# Side-chain replacements in a minibinder against a Synechococcus response regulator

The target was a response regulator transcription factor from an unclassified Synechococcus, and the sequence used may represent one domain of it.

Target sequence: MTPSLLKLLLIEDDQAYSLGIETFLHRQAFVEDVRTTADGERALELLAEAPVDVVILDIGLPGLGGMEVCRRIVSGFGLPVLILTSQDDVSWVGRLWEMGASGYLHKAVALDHLEVALRSLSQGASWWDTTATSALRERNQGLQQLKANVTALPPLTRREGDVLVCLADGLTNNEIAAHLGITSGTVRIYLQTIFQKLGVTNRTQAVLRYLGRSEEGVRV

The binder was a miniprotein of 85 residues.

Starting sequence: DEEDFDRLLDRLFFELFYEELQKALERFREMKERYGFDYTEKDFLAEIKERFKEAEEEGDGPLGPEELREVFKEAMEDIERRFGR

The predicted pose of the binder on its target:
């Protein structure tokens, strides 16, 4: 089996770790070239200038931020993105999955899995380590429970339910509108109906009711 | 097999490289705080990268543990000569 050679972009603000990973990758038979940058905006410029096969992105970038960099790379260049992070907080894994990141790998186990992950992504597959897949499973189970909680409320339409789920996920009205393919004005109408049906007066109360928490919430 | 062994050697090289790099950076930071020079951590890392590139080009392949440690030792001695006097 002849290994395909990969051109890689590493986006990592920890310069020591970046040098270590770059040096490791240059020694790998499957790697043709590794470029590095600590700056998300510079990464976008590099991608516009020359193609790569896979992008390796540390989500903890300063400035533009790793989430926004990931979004722009996926939507603007259609390139596979492997998230490589030291973060133990997995609350953002679901967002990365939904925006189209191709993989997730924790730095603590990176050397064990980096080759397989990069090769998988280059061939159009995905690669998510056990930490990420566990987080995605728990998120899905939590979403199913929250949908069951909504079913126990006064009947919401399918679209009202979709809006409420997005609201609980922390999206703004504009983000909800973009996600659902409707206008922000339409989102406001849905929210008014949702508030009426739930017997609440604001977004915070609606989210609390959706989560099945106390209605003795904080006043604005 | 042979590919698994090569992967193990590359992993062991990275682990040694990163460990020695972290030690060198810690010492560099201590020297910079002590002597107050303008040479930056970015400058030091670039020099390390160049030194390893040169050493690997002269060799028959990846550096062994002793050669790797020697690169870091020489880089630190150079910093001491340039800024520690």
């Amino acid at each position: 089996m002849t290994p395909s050679l990969l051109k890689l972009l590493l986006i990592e603000d920890d310069q020591a770790y970046s040098l270590g990973i770059e040096t490791f990758l240059h020694r790998q038979a499957f790697v043709e070239d590794v470029r590095t940058t600590a700056d998300g905006e510079r990464a976008l410029e590099l991608l516009a200038e020359a193609p790569v096969d896979v992008v390796i992105l540390d989500i903890g970038l300063p400035g533009l931020g790793g989430m926004e960099v990931c979004r722009r790379i996926v939507s603007g260049f259609g390139l596979p993105v492997l998230i490589l992070t030291s973060q133990d907080d997995v609350s953002w894994v679901g967002r990365l999955w939904e925006m189209g990141a191709s993989g997730y790998l924790h730095k603590a186990v990176a050397l064990d899995h980096l080759e397989v992950a990069l090769r998988s992504l280059s061939q159009g597959a995905s690669w998510w380590d056990t930490t990420a897949t566990s987080a995605l499973r728990e998120r899905n189970q939590g979403l199913q429970q929250l949908k069951a909680n909504v079913t126990a409320l006064p009947p919401l339409t399918r679209r009202e339910g979709d809006v409420l789920v997005c609201l609980a996920d922390g999206l703004t009205n504009n983000e909800i509108a973009a996600h659902l393919g409707i206008t922000s004005g339409t989102v406001r109408i849905y929210l008014q109906t949702i508030f009426q049906k739930l017997g609440v007066t604001n977004r915070t109360q609606a989210v609390l009711r959706y989560l099945g928490r106390s209605e003795e919430g904080v006043r604005v | 097999d042979e590919e698994d062994f090569d992967r193990l050697l590359d992993r062991l090289f990275f682990e040694l490289f990163y460990e020695e790099l972290q030690k060198a950076l810690e010492r560099f930071r201590e020297m910079k705080e002590r002597y107050g020079f303008d040479y930056t951590e970015k400058d030091f890392l670039a020099e390390i990268k160049e030194r390893f590139k040169e050493a690997e080009e002269e060799g028959d392949g990846p550096l062994g543990p002793e050669e790797l440690r020697e690169v870091f030792k020489e880089a630190m001695e150079d910093i001491e000569r340039r800024f520690g006097r």

The site was largely helical. Target residues A16, Y17, L19, G20, I21, F24 and L111 formed a mostly nonpolar surface, accompanied by the polar Q15, E22, R27, Q28 and D112. The starting binder covered it with F13, F14, F17, Y18, L21 and L25 from helix 1, L45 and K49 from helix 2, and P62 from a loop, while its D10, R11, K49 and E56 formed salt bridges.

All structures and changes in binding described here were computed, not measured. Each design was made from, and compared with, the best one so far, called the template.

## L21G, L25M, K49L and P62L

Together, L21G, L25M, K49L and P62L were predicted to impair binding severely. In the template, binder L21 and L25 had rested on target A16, L21 and K49 on target L19, and P62 on target R27. Leucine at 49 could not keep the lysine's salt bridge to target E22. The new binder could not be placed reliably, so its contacts were unknown, and the starting design remained the template.

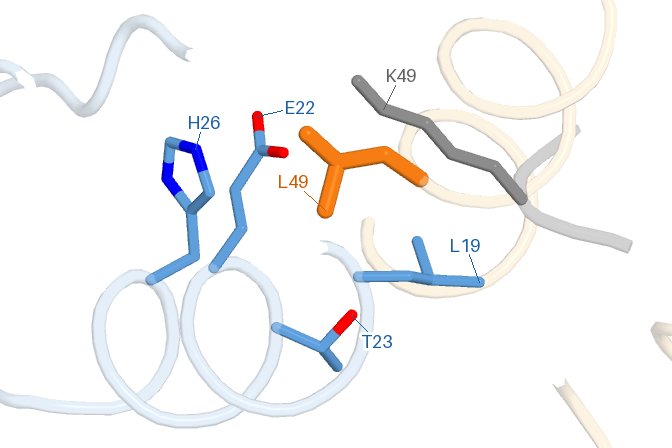
K49L beside target L19, E22, T23 and H26, with the old side chain in gray, the new one in orange and target residues in blue. Dashes in these pictures mark polar contacts in a single prediction; the text counts only contacts that most of the models share.

## I48L, F52I, E56R and L63P

With I48L, F52I, E56R and L63P, predicted affinity increased. I52 settled against target L19, where phenylalanine had made no steady contact. R56 lay against target H26, replacing the glutamate's salt bridge to target R27, and the backbone of P63 hydrogen-bonded to that arginine. Position 48 still only grazed target L19. Elsewhere, binder K49 gained a hydrogen bond to target T36, and L25 eased off target A16. No single replacement could be credited, and all four entered the template.

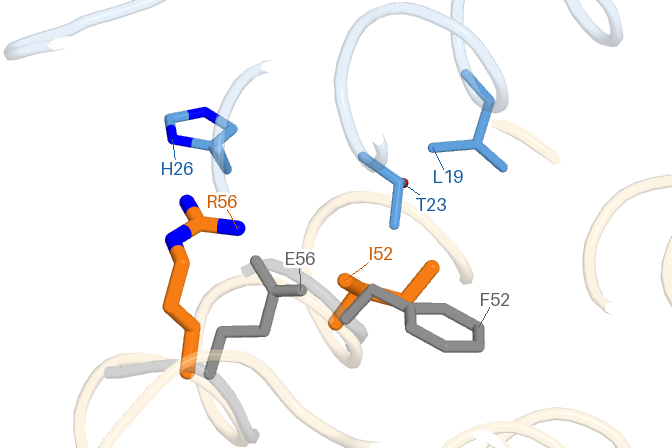
E56R and F52I near target L19, T23 and H26, with the old binder laid onto the new pose.

## R56A

The single replacement R56A brought a large predicted loss. Arginine had lain against target H26, and with alanine no dependable binding arrangement emerged. The long side chain probably helped seat helix 2 by reaching the histidine ring, which a methyl group could not do. R56 was kept.

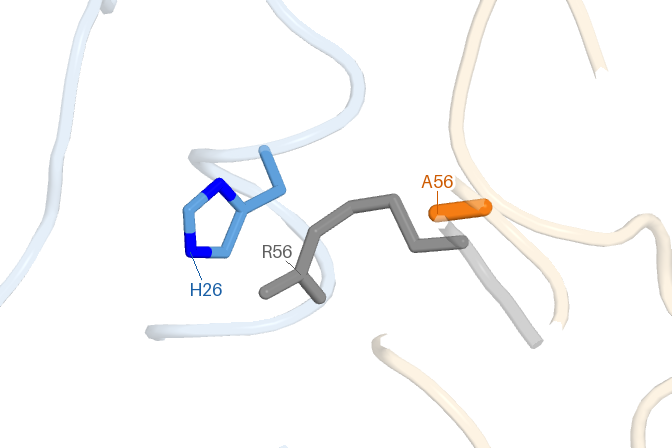
R56A beside target H26.

## Y18M

Y18M was predicted to improve binding greatly. The tyrosine had pressed against target A16 and Y17, whereas methionine only brushed those residues and target G20. Lighter contact does not itself explain a gain, though a slender, flexible side chain may have fitted where a rigid ring was crowded. M18 was carried forward.

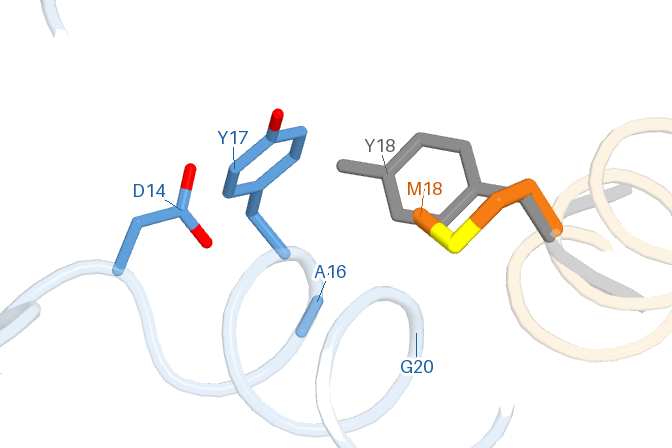
Y18M with target D14, A16, Y17 and G20.

## M18L, K42I, L48I and G64A

The combination of M18L, K42I, L48I and G64A was predicted to be strongly deleterious. L18 made the same light contacts as methionine, and I48 sat more closely on target L19. However, I42 gave up the lysine's contact with target Q15, and A64 lost a marginal one with target R27. Binder L21 also slipped from target L19, and L45 from target A16, suggesting a broader loosening. The template was unchanged.

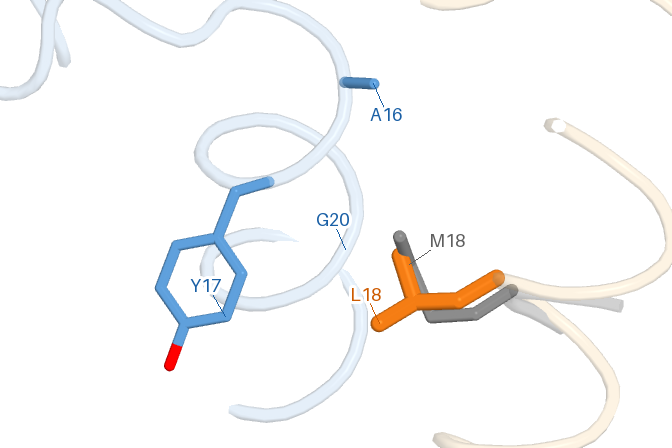
M18L with target A16, Y17 and G20.

## L21Q, L48F, K49R and R56N

Predicted affinity decreased sharply with L21Q, L48F, K49R and R56N. Q21 hydrogen-bonded to the backbone of target A16 but left target L19, against which F48 now rested. R49 traded the hydrogen bond to target T36 for a salt bridge to target E22, and N56 did not reach target H26. Binder K42 and I52 lost their hold on target Q15 and L19, respectively. The new contacts apparently did not repay the lost packing, and the design was set aside.

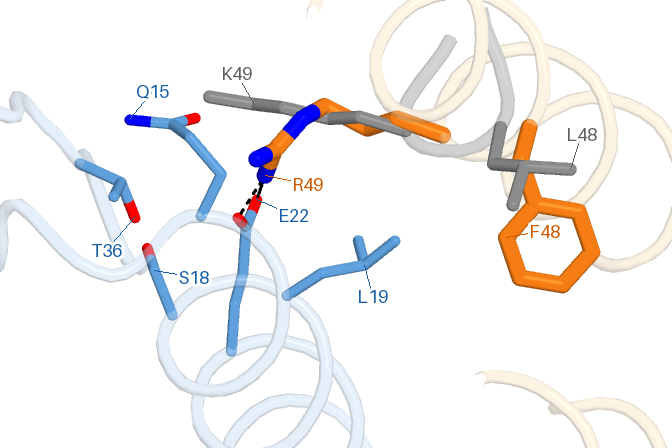
K49R and L48F among target Q15, S18, L19, E22 and T36.

## K49R, R56E, P63L and G64S

A design carrying K49R, R56E, P63L and G64S showed a large predicted loss. R49 again paired with target E22 instead of T36. E56 lost target H26, S64 lost a faint contact with target R27, and binder K42 left target Q15. L63 preserved the backbone hydrogen bond to target R27, so that bond did not require proline. None of the replacements was retained.

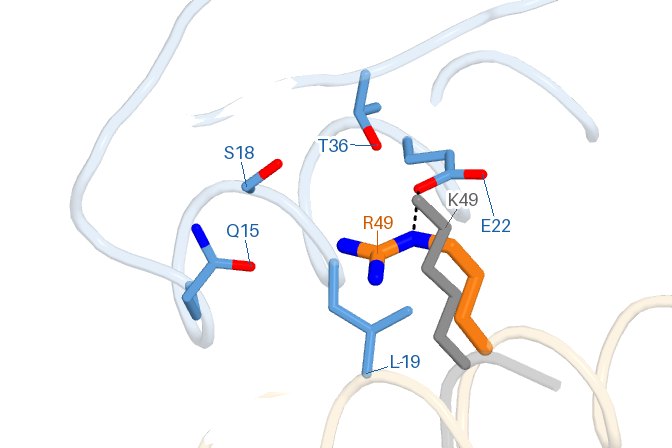
K49R among target Q15, S18, L19, E22 and T36.

## D6R, D10E, E19R and K42S

The set D6R, D10E, E19R and K42S was predicted to be beneficial. R6 formed a new salt bridge to target E115, although binder E3 now lay near that like charge. In the template, D10 had merely rested on target F24, while the longer E10 made a salt bridge to target R27 and a hydrogen bond to target Q28. S42 hydrogen-bonded to target Q15 in place of the lysine's packing, and position 19 remained out of steady contact. Better polar pairing plausibly explained the gain, and all four joined the template.

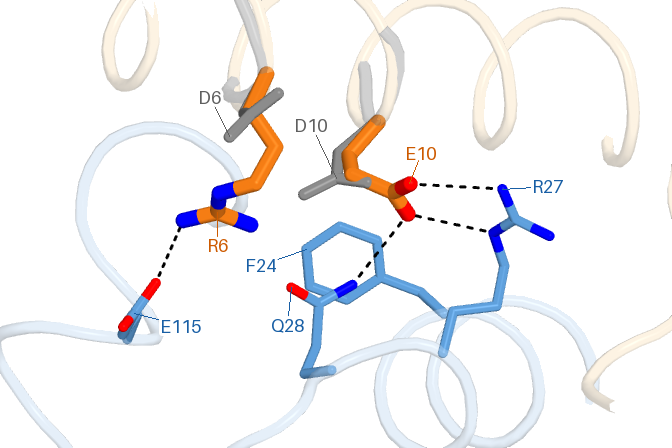
D10E and D6R with target F24, R27, Q28 and E115.

## E10I, S42I, L45V and P62D

Together, E10I, S42I, L45V and P62D were predicted to be highly damaging. I10 lay on target F24 without the glutamate's bonds to target R27 and Q28, and I42 lost the hydrogen bond to target Q15. V45 shifted from target A16 to L19, while D62 stayed against target R27. Binder M18 moved onto target A16, but F13 and F14 lost target T23 and F24, respectively. Both polar and aromatic contacts had suffered, and the template stood.

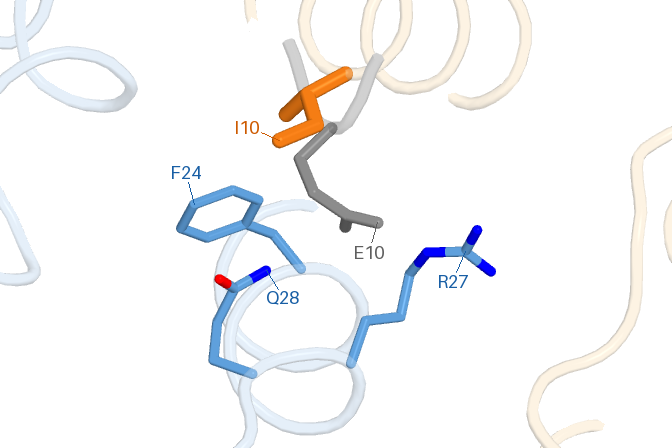
E10I with target F24, R27 and Q28.

## R56N

On its own, R56N was predicted to impair binding. Asparagine made no steady contact where arginine had met target H26. As with alanine and glutamate, the side chain was probably too short to cover the ring, so arginine stayed.

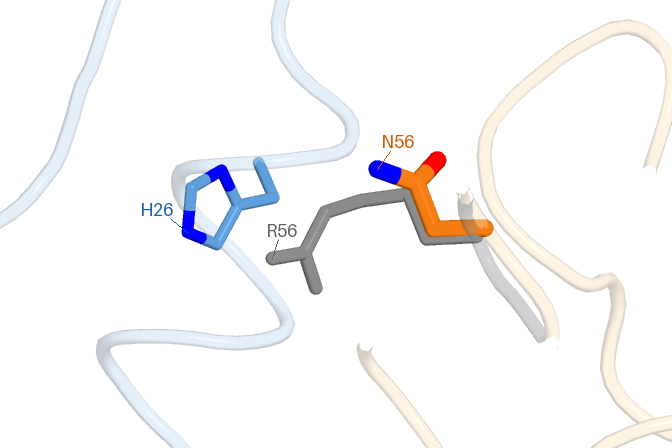
R56N beside target H26.

## D38S

D38S was predicted to be neutral. Neither aspartate nor serine at this loop position engaged the target steadily, which fitted the indifference to losing a charge. The template kept D38.

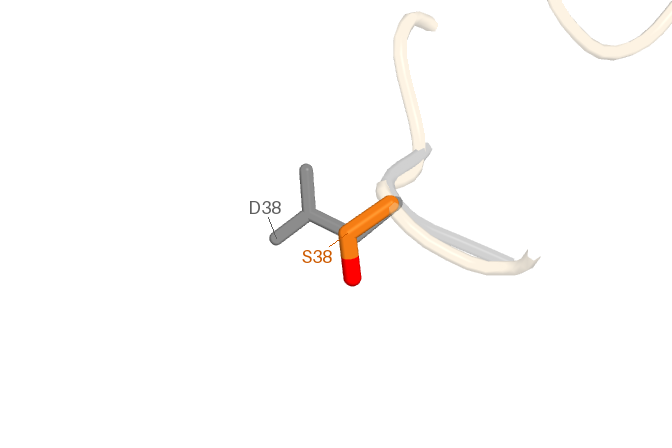
D38S, with no target residue near enough to be drawn.

## E10N, R11I, F17Q and P62S

With E10N, R11I, F17Q and P62S, predicted affinity decreased steeply. N10 and I11 rested on target F24 and L111, forfeiting the salt bridges to target R27 and D112. Binder F17 had spanned target L19, G20 and T23, whereas glutamine kept the threonine contact and hydrogen-bonded to the glycine backbone. S62 added a bond to the backbone of target R27. These hydrogen bonds seemed a poor exchange for charge pairs and an aromatic ring, and the design was dropped.

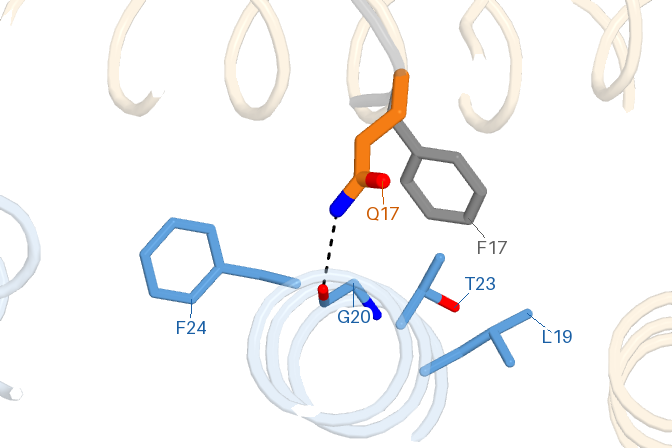
F17Q with target L19, G20, T23 and F24.

## P62Y

P62Y gave a predicted loss. Proline had leaned on target R27 alone, while tyrosine met target T23, H26 and R27 and hydrogen-bonded to the threonine. The richer contacts did not explain the result; proline's restraint of the loop may have mattered more. P62 was retained.

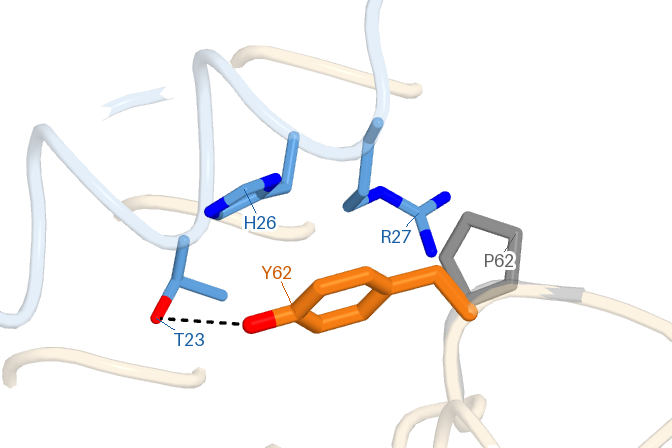
P62Y with target T23, H26 and R27.

## A46E

A46E was predicted to be tolerated, leaving binding about the same. Alanine at this helix 2 position had no steady partner, and glutamate only skimmed target Q15. Binder F14 gained contact with target Y17 and E3 moved away from target E115, without evident benefit. The replacement was not adopted.

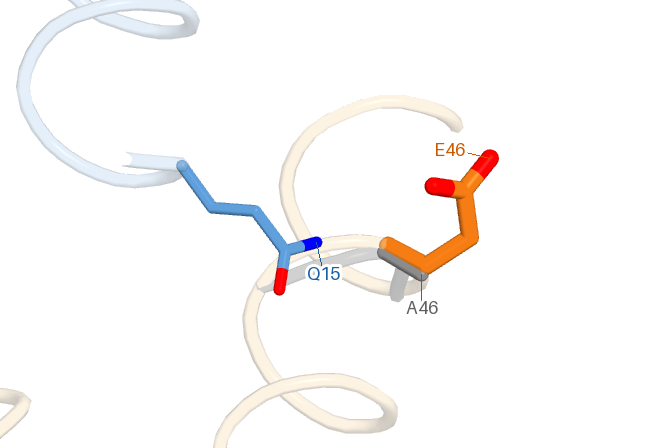
A46E beside target Q15.

## L21W, S42N, L48W and I52T

Combining L21W, S42N, L48W and I52T was predicted to impair binding severely. Binder L21, I52 and, marginally, L48 had all met target L19, and S42 had bonded to target Q15. No trustworthy complex was obtained for the new design. Two tryptophans may have overfilled the space around the target leucine, but this remained conjecture, and the template was kept.

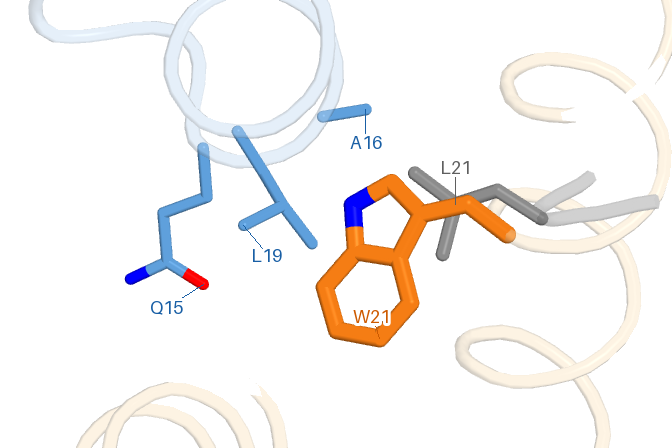
L21W with target Q15, A16 and L19.

## E10P, L25K, R56K and P63A

The replacements E10P, L25K, R56K and P63A were predicted to be strongly deleterious. P10 touched target F24 instead of bonding to target R27 and Q28, and binder R6 lost its salt bridge to target E115, perhaps because proline distorted helix 1. K56 scarcely met target H26. K25 gained packing against target A16, and A63 kept the backbone bond to target R27. None was carried forward.

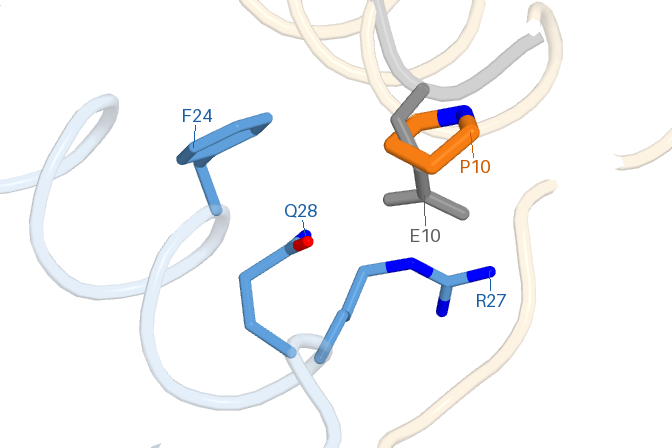
E10P with target F24, R27 and Q28.

## F17E, Q22K, I52S and P62V

F17E, Q22K, I52S and P62V produced a large predicted loss. E17 formed a salt bridge to target R27 but abandoned target L19, G20 and T23, and S52 retained only a trace of contact with target L19. K22 lost a slight contact with target A16, while V62 lay against target H26 as well as R27. Binder F13, F14 and S42 also lost contacts. Uncovering the nonpolar surface was a likely cost, and the template was unchanged.

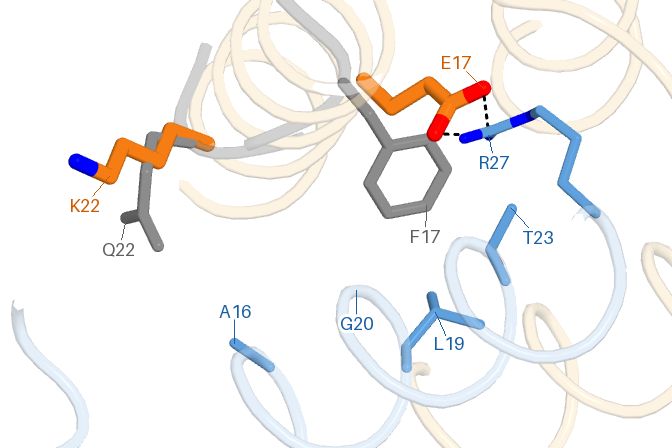
F17E and Q22K with target A16, L19, G20, T23 and R27.

## The resulting binder and the target's preferences

The best design carried D6R, D10E, Y18M, E19R, K42S, I48L, F52I, E56R and L63P. Its interface was modelled with confidence, and its predicted gain over the start was large.

Final sequence: DEEDFRRLLERLFFELFMRELQKALERFREMKERYGFDYTESDFLAELKERIKEAREEGDGPPGPEELREVFKEAMEDIERRFGR

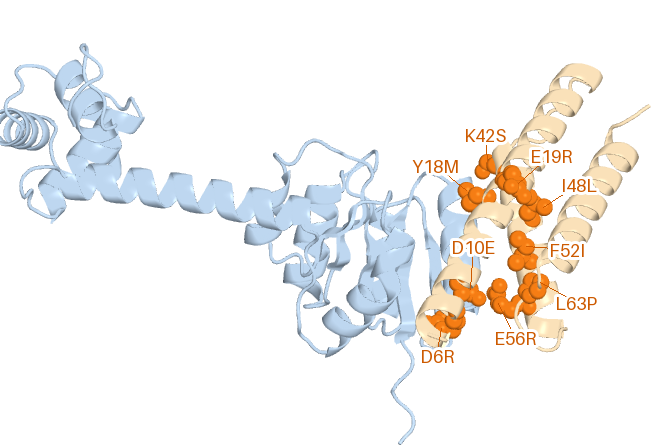
The whole final complex, with the target in pale blue, the binder in pale orange and side chains that differ from the start as orange spheres.

The predictions favored a hydrophobic center, with binder F13, F14 and F17 covering the target helix from L19 to R27, and binder L21, L45 and I52 gathered around target A16 and L19. Designs that put polar residues at binder positions 17, 21 or 52, or glycine or tryptophan at 21, fared much worse, though always alongside other replacements.

Around this center, they favored matched polar partners: binder R6 and R11 for target E115 and D112, binder E10 for target R27 and Q28, binder S42 for target Q15, and binder K49 for target E22 and T36. These preferences also rested on grouped replacements. Binder position 63 bonded to target R27 through its backbone.

The clearest evidence came from single replacements in the binder. The predictions preferred methionine to tyrosine at 18, arginine to shorter residues at 56 opposite target H26, and proline to tyrosine at 62, while the changes at 38 and 46 mattered little. They argued against adding bulk merely to gain contacts, and against trading nonpolar packing for new hydrogen bonds or salt bridges.